The target is a cupin type-2 domain-containing protein from Rhodospirillales.

Target sequence: MERRSLPGTGASLKHIVIKAGTAAPRHNHPQEQFVIVVEGRALLTCEAGPVDLRPGMVIRFDPGAWHSADFVEDTVLIEVTLNPAG

Starting binder sequence: GKSYDIIYDNSKIILILEKEEKPDTVIYTIKIYYGGKLFLTLILLANKPLSKKELAEKIIRMLRIVLEATDDEELKEVIKEILQ

The two are predicted to dock like this:
């Protein structure tokens, strides 16, 4: 996992490589988060129901929004997590 | 229910907003076409409907985040054109 901060934003960025068959259990967090799918495929479950995430998709989660994912392929994500608005 | 609307169109770039309202959630999907091809899809999950201004601000914010985060130079150029 590769991590860096975006200058001047209070954001953190994670470059994540995930093996096929991995499950991310249901969770939430107080930070607004953006997930950019670079490669692979994930079946996301969230309050809105299932979302089939593929390369070229970017999904935004409100602060506190729960989600889980099943990674059906080896997947490369970029997660951008922002500090709560204050 | 589902609906959609064209929210930006400048001969090369078309943004299509799809809105699906569910009991406790609204899904906004913004499909960005460049030269007739789907280039980027933005998905916004909200716990309440957003005003046009709020939605536009969030779309711009998402585009700036992607611009800063991606190593794809072609994608960067498309996003820059949208944001200019």
């Amino acid at each position: 996992m590769e991590r860096r901060s975006l200058p001047g934003t209070g954001a953190s960025l994670k470059h994540i490589v995930i093996k096929a068959g991995t499950a991310a259990p249901r969770h939430n967090h107080p930070q607004e988060q953006f997930v950019i799918v670079v490669e692979g495929r994930a079946l996301l479950t969230c309050e809105a129901g299932p979302v089939d995430l593929r390369p070229g998709m970017v999904i935004r989660f409100d602060p506190g929004a729960w989600h889980s994912a099943d990674f059906v392929e080896d997947t490369v994500l970029i997660e951008v997590t922002l500090n709560p608005a204050g | 229910g589902k609906s959609y609307d064209i929210i930006y169109d400048n001969s090369k770039i078309i943004l299509i907003l799809e809105k699906e309202e569910k009991p406790d959630t609204v899904i906004y999907t913004i499909k960005i076409y460049y030269g007739g091809k789907l280039f980027l899809t933005l998905i916004l999950l909200a716990n309440k409907p957003l005003s046009k201004k709020e939605l536009a601000e969030k779309i711009i914010r998402m585009l700036r985040i992607v611009l800063e985060a991606t190593d794809d130079e072609e994608l960067k150029e498309v996003i820059k054109e949208i944001l200019q």

All structures and outcomes here are computed, so "stronger" and "weaker" describe predicted interfaces and not measured affinities.

What does Thr25Ala + Lys58His + Arg61Thr do to the starting binder?

Predicted binding is stronger, and this design becomes the running best. In the binder's first helix, Lys58 sits near the target's similarly charged Arg60, whereas His58 hydrogen-bonds to it. Thr61 gives up a salt bridge to target Glu32 but stays against Phe34, and Ala25 still meets target Ala48. Relief of charge repulsion may help, though no substitution is tested alone.

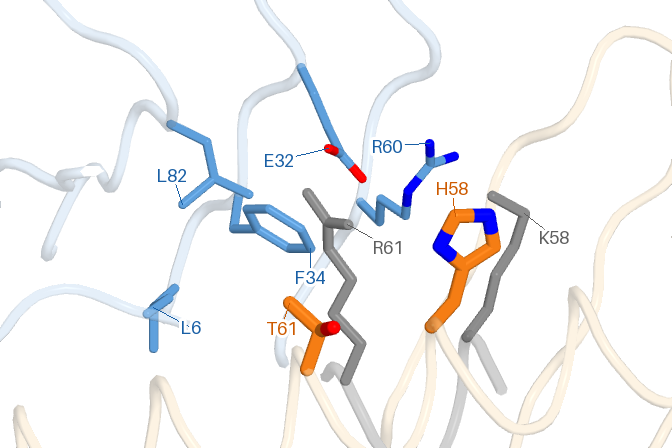
Arg61Thr and Lys58His near target Glu32, Phe34 and Arg60, with old side chains gray, new ones orange and target residues blue. Only one of the repeated predictions is pictured each time, with dashes for its possible hydrogen bonds; only those that persist from model to model count as bonds in the text.

How does Leu42Phe + Leu44Gln, in the binder's fourth strand, compare?

It weakens predicted binding. Phe42 reaches beyond target Val58 to Phe34 and Arg60, and Gln44 trades a nonpolar contact with Arg60 for a hydrogen bond. Binder Ile43, however, loses target Met57, suggesting that the new contacts disturb how the strand sits.

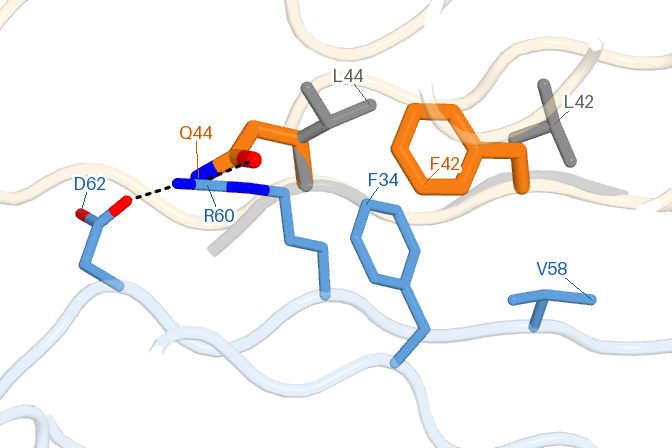
Leu42Phe and Leu44Gln with target Phe34, Val58 and Arg60.

What happens with Ala25Leu + Leu44Val?

Predicted binding is much weaker, and the binder cannot be placed reliably. In the running best, these positions rest against target Ala48 and Arg60 respectively. Leucine may crowd the first site or valine fall short at the second, but there are no dependable contacts to check.

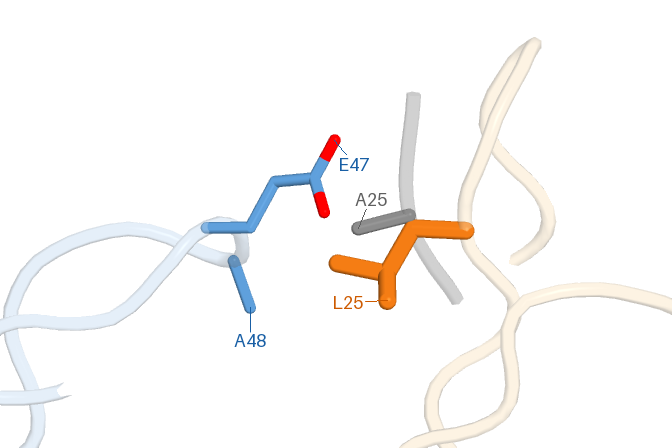
Ala25Leu with target Glu47 and Ala48.

And Thr41Ser + Val66Ala?

The prediction is for weaker binding. Ser41 keeps the strand's backbone hydrogen bonds to target Gly56 and Val58 but, lacking threonine's methyl group, loses Met57. In the helix, Ala66 only grazes the Val58 side chain that valine covers. Reduced nonpolar contact is the likely cost.

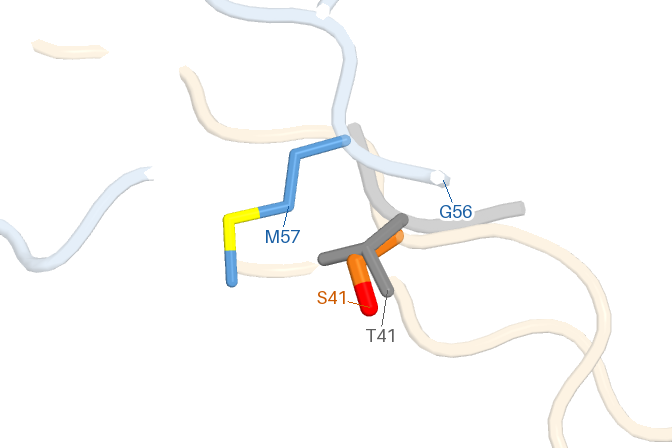
Thr41Ser with target Gly56 and Met57.

Where does Lys22Arg + Ile43Leu + Ile65Met lead?

It leads to far weaker predicted binding. Arg22 retains a hydrogen bond to the backbone of target Ala48 but no longer nestles against it. Leu43 loses target Met57, and Met65 exchanges target Leu6 for Leu82. These chemically conservative substitutions all change side-chain shape, which may spoil the fit.

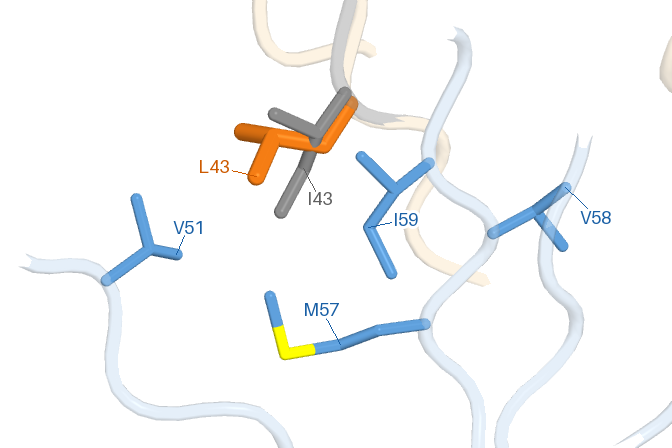
Ile43Leu with target Val51, Met57, Val58 and Ile59.

What is the effect of Leu42Ile + Met62Gln?

Predicted binding weakens sharply, leaving no trustworthy model of the complex. In the running best, Leu42 touches target Val58, while Met62 spans Phe34, Val58, Ile59 and Arg60. A polar amide probably suits that largely hydrophobic patch poorly, although the altered branching at 42 could also matter.

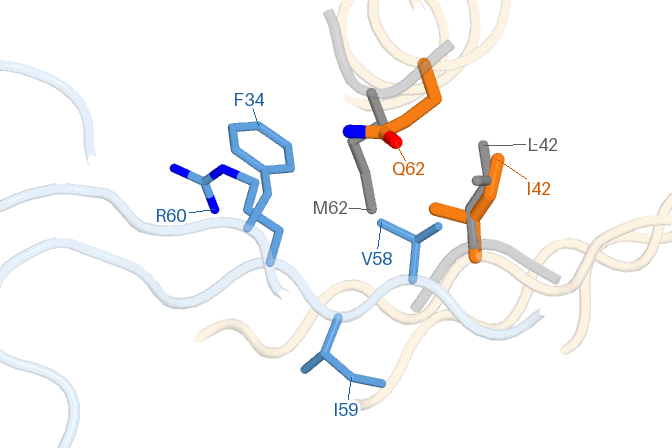
Met62Gln and Leu42Ile with target Phe34, Val58, Ile59 and Arg60.

How does Leu45Tyr + Ala46Met + Val66Ala fare?

Binding is predicted to be much weaker, and the binder's position is uncertain. Leu45 ordinarily lies among target Cys46, Ile59 and Phe61, where tyrosine may be too large. The design also adds bulk near target Asp62 and shortens the side chain facing Val58, so the cause is unresolved.

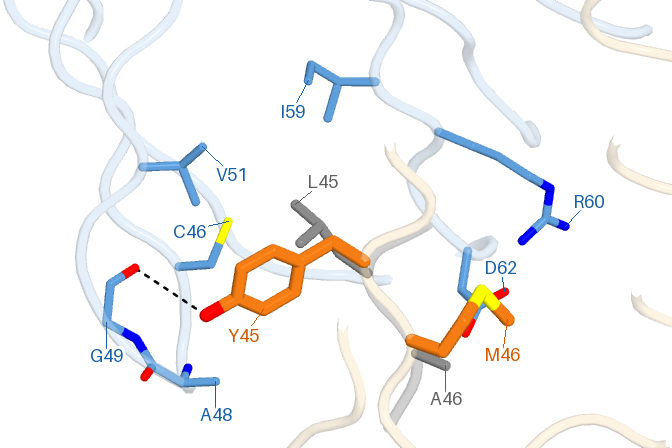
Leu45Tyr and Ala46Met with target Cys46, Ile59, Arg60 and Asp62.

What comes of Asp24Asn + Leu44Ile?

Stronger predicted binding makes this the running best. Asp24, in a binder loop, holds a negative charge near the target's Glu47, and neutral Asn24 can settle against that residue. Ile44 meets target Arg60 just as leucine does. Removing repulsion is a plausible explanation, but isoleucine's preference for strands may contribute.

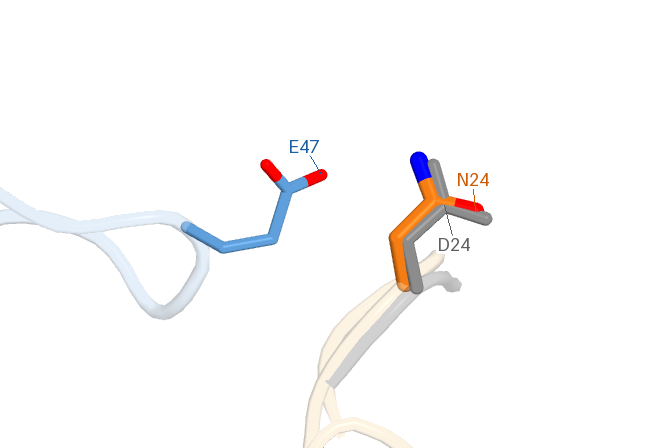
Asp24Asn with target Glu47.

What about Val26Ala + Leu45Ile + Ala69Leu + Lys80Arg?

Predicted binding is stronger, and all four substitutions enter the running best. Ile45 keeps target Phe61, exchanges Ile59 for Cys46, and extends the backbone hydrogen bonding from Arg60 to Asp62. Leu69 rests against target Leu13, which alanine only brushes. Ala26 is marginal to the interface and Arg80 makes no lasting contact, so longer strand pairing and added hydrophobic contact are the likelier contributors.

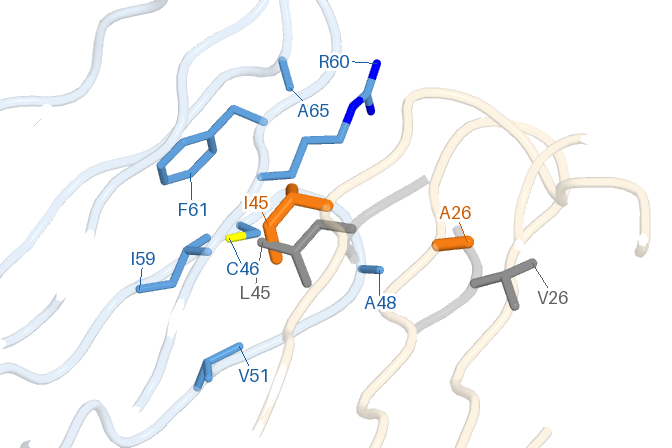
Leu45Ile and Val26Ala with target Cys46, Ala48, Ile59 and Phe61.

How does the binder respond to Glu20Ser + Lys22Ala + Ile45Val + Ala46His?

Its predicted binding is far weaker. Ser20 and His46 gain hydrogen bonds to target Ala48 and Asp62 respectively. But Ala22 cannot make lysine's bond to the target's Glu47 backbone, Val45 loses target Cys46, and binder Asn47 loses its bond to Asp62. The new polar contacts apparently fail to compensate.

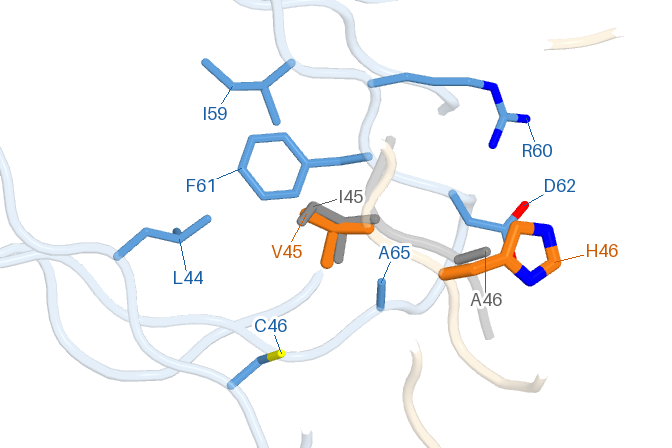
Ile45Val and Ala46His with target Cys46, Phe61 and Asp62.

What follows from Glu20Asp + Leu42Phe + Ile43Met + Thr61Val?

Much weaker binding is predicted. Asp20 remains peripheral, and Phe42 and Met43 keep their predecessors' partners. The losses are in the helix: Val61 leaves target Phe34, His58 loses its hydrogen bond to target Arg60, and Met62 loses target Phe34 and Val58. Phenylalanine at 42 might nudge the helix aside, though Val61 could also be responsible.

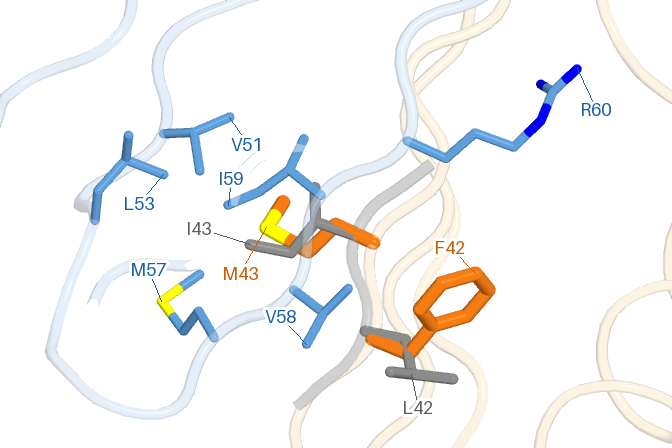
Ile43Met and Leu42Phe with target Val51, Met57, Val58 and Ile59.

What does Glu20Met + Ala25Lys + Ile45Thr + Ala46Arg bring?

It brings a large drop in predicted binding strength. Thr45 loses target Phe61 and the backbone bonds to Arg60 and Asp62. Arg46 forms a salt bridge with target Asp62 but also approaches the positive Arg60. Lys25 loses target Glu47, and Met20 finds no regular partner. The end of the paired strand seems to come loose.

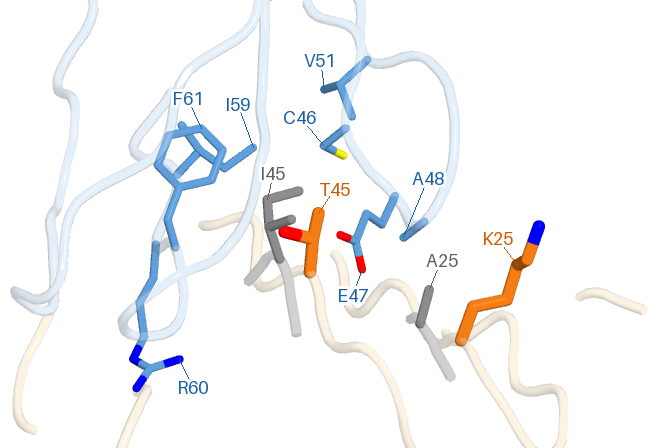
Ile45Thr and Ala25Lys with target Cys46, Glu47, Ala48 and Phe61.

And Leu42Ala + Ile45Leu?

Predicted binding is far weaker, with no convincing placement of the binder. Leu45 is compatible with earlier running bests, so suspicion falls more on Ala42, which removes most of the side chain covering target Val58. Giving up Ile45's fit against target Cys46 and Phe61 may add to the loss.

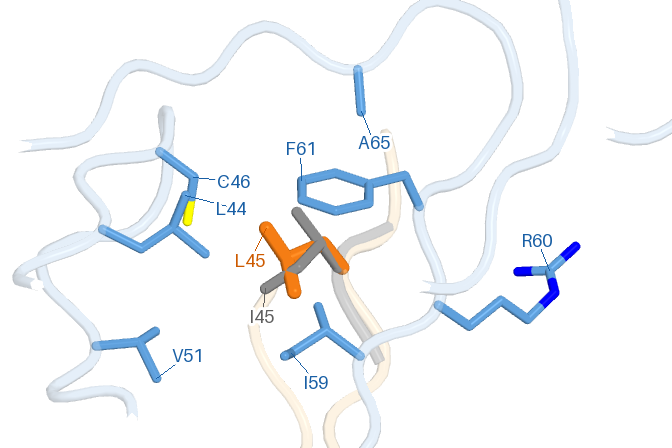
Ile45Leu with target Cys46, Ile59 and Phe61.

How does Lys22Glu + Ile45Lys + Asn47His + Glu68Phe turn out?

It greatly weakens predicted binding, and the binder shifts. Lys45 abandons target Phe61 and the strand pairing to hydrogen-bond with the backbone of Ala48, Gly49 and Pro50. Glu22 disengages, and His47 loses asparagine's bonds to target Asp62 and Pro63. Phe68 gains target Arg4, Leu6 and Leu13, evidently too little to offset the disruption.

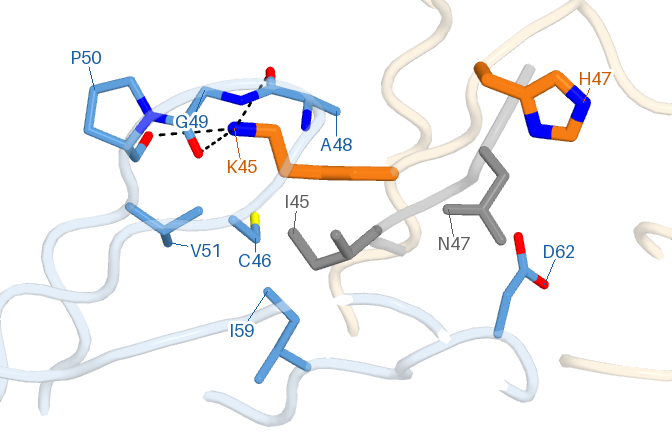
Ile45Lys and Asn47His with target Ala48, Gly49, Pro50 and Asp62.

What changes with Lys22Met + Ile43Leu + Ile65Phe?

Predicted binding becomes weaker. Met22 cannot hydrogen-bond to the target's Glu47 backbone as lysine does, and Leu43 again loses target Met57. Phe65 only skims target Phe34, whereas isoleucine sits against both Phe34 and Val80, suggesting that the ring fits this patch less well.

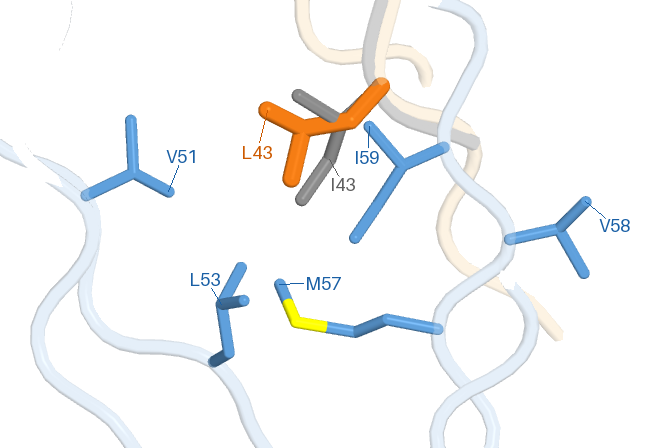
Ile43Leu with target Val51, Met57 and Ile59.

How does Ala25Tyr + Leu40Arg + Ile45Val + Arg64Thr compare?

Its predicted binding is weaker. Tyr25 and Val45 keep the same target partners, Arg40 adds a hydrogen bond to the target's Gly56 backbone, and Thr64 stays off the interface. However, binder Lys22 loses target Glu47 and Ala48, and binder Ile27 loses Gly49, perhaps because the neighboring tyrosine crowds that loop.

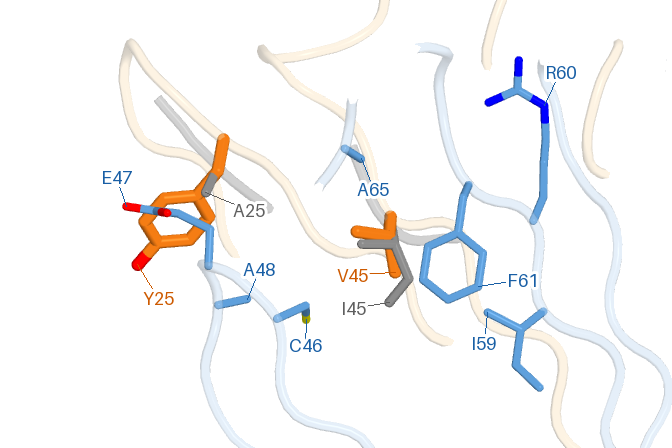
Ile45Val and Ala25Tyr with target Cys46, Glu47, Ala48 and Phe61.

What is the result of Asn47Gly + Glu68Gln?

Predicted binding is about the same, so the running best stands. Gly47 keeps the backbone bond to target Asp62 while losing Pro63 and Ala65, and Gln68 picks up target Leu6. Either these contacts matter little or the changes cancel.

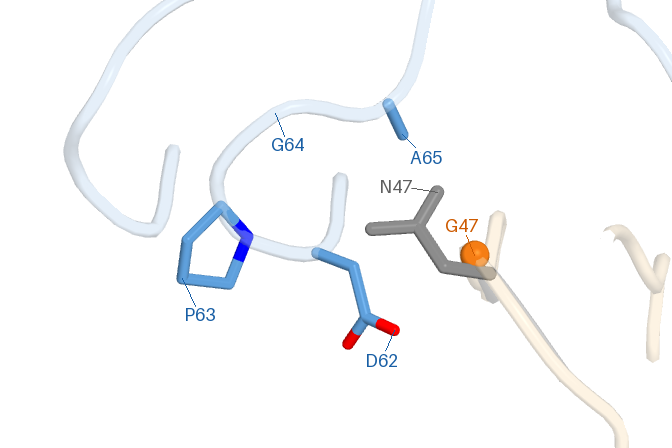
Asn47Gly with target Asp62, Pro63 and Ala65.

And Lys52Asp + Glu57Gln + Glu68Ala, all in the binder's first helix?

There is essentially no change in predicted binding, and the substitutions are not kept. Positions 52 and 57 have no persistent target contact before or after, and Ala68 gives up only a glancing touch with target Arg3.

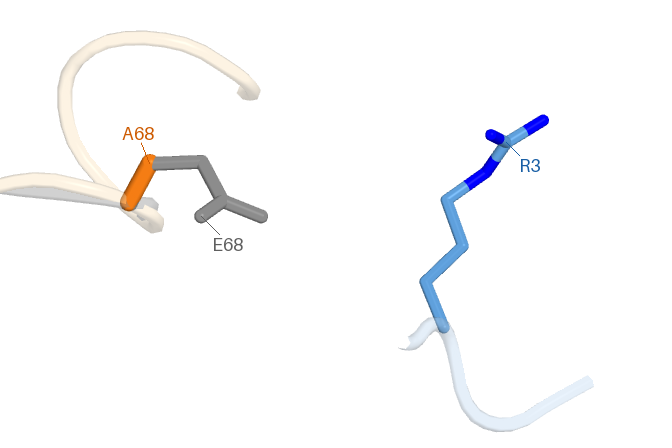
Glu68Ala with target Arg3.

Which design is best overall?

It carries Asp24Asn + Thr25Ala + Val26Ala + Leu44Ile + Leu45Ile + Lys58His + Arg61Thr + Ala69Leu + Lys80Arg. Its interface is modelled with confidence, and its predicted binding is far stronger than the starting binder's.

Final binder sequence: GKSYDIIYDNSKIILILEKEEKPNAAIYTIKIYYGGKLFLTLIIIANKPLSKKELAEHIITMLRIVLELTDDEELKEVIREILQ

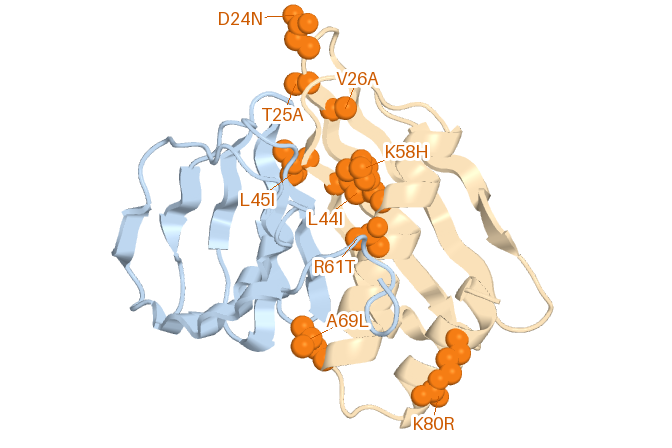
The final complex, with the target pale blue, the binder pale orange and side chains that differ from the start as orange spheres.

What does this target want from a binder?

The predictions favor a strand that pairs with the target's backbone at Val58, Arg60 and Asp62. Along it, binder Thr41 and Ile43 cover target Met57, Leu42 meets Val58, and Ile45 fits against Cys46 and Phe61. The helix contributes aliphatic side chains: Met62 and Ile65 at target Phe34, and Leu69 at Leu13. Near the target's Glu47 and Ala48, the preferred binder residues are a hydrogen-bonding Lys22, a neutral residue at 24 and a small one at 25, while His58 suits target Arg60.

The predictions disfavor like charges near target Glu47 or Arg60, polar residues at binder positions 45 and 62, bulk at 25 and 46, and replacing Leu42 or Ile43. These preferences are inferred from combined substitutions, but extra hydrogen bonds repeatedly fail to rescue designs that lose the existing strand pairing or nonpolar fit.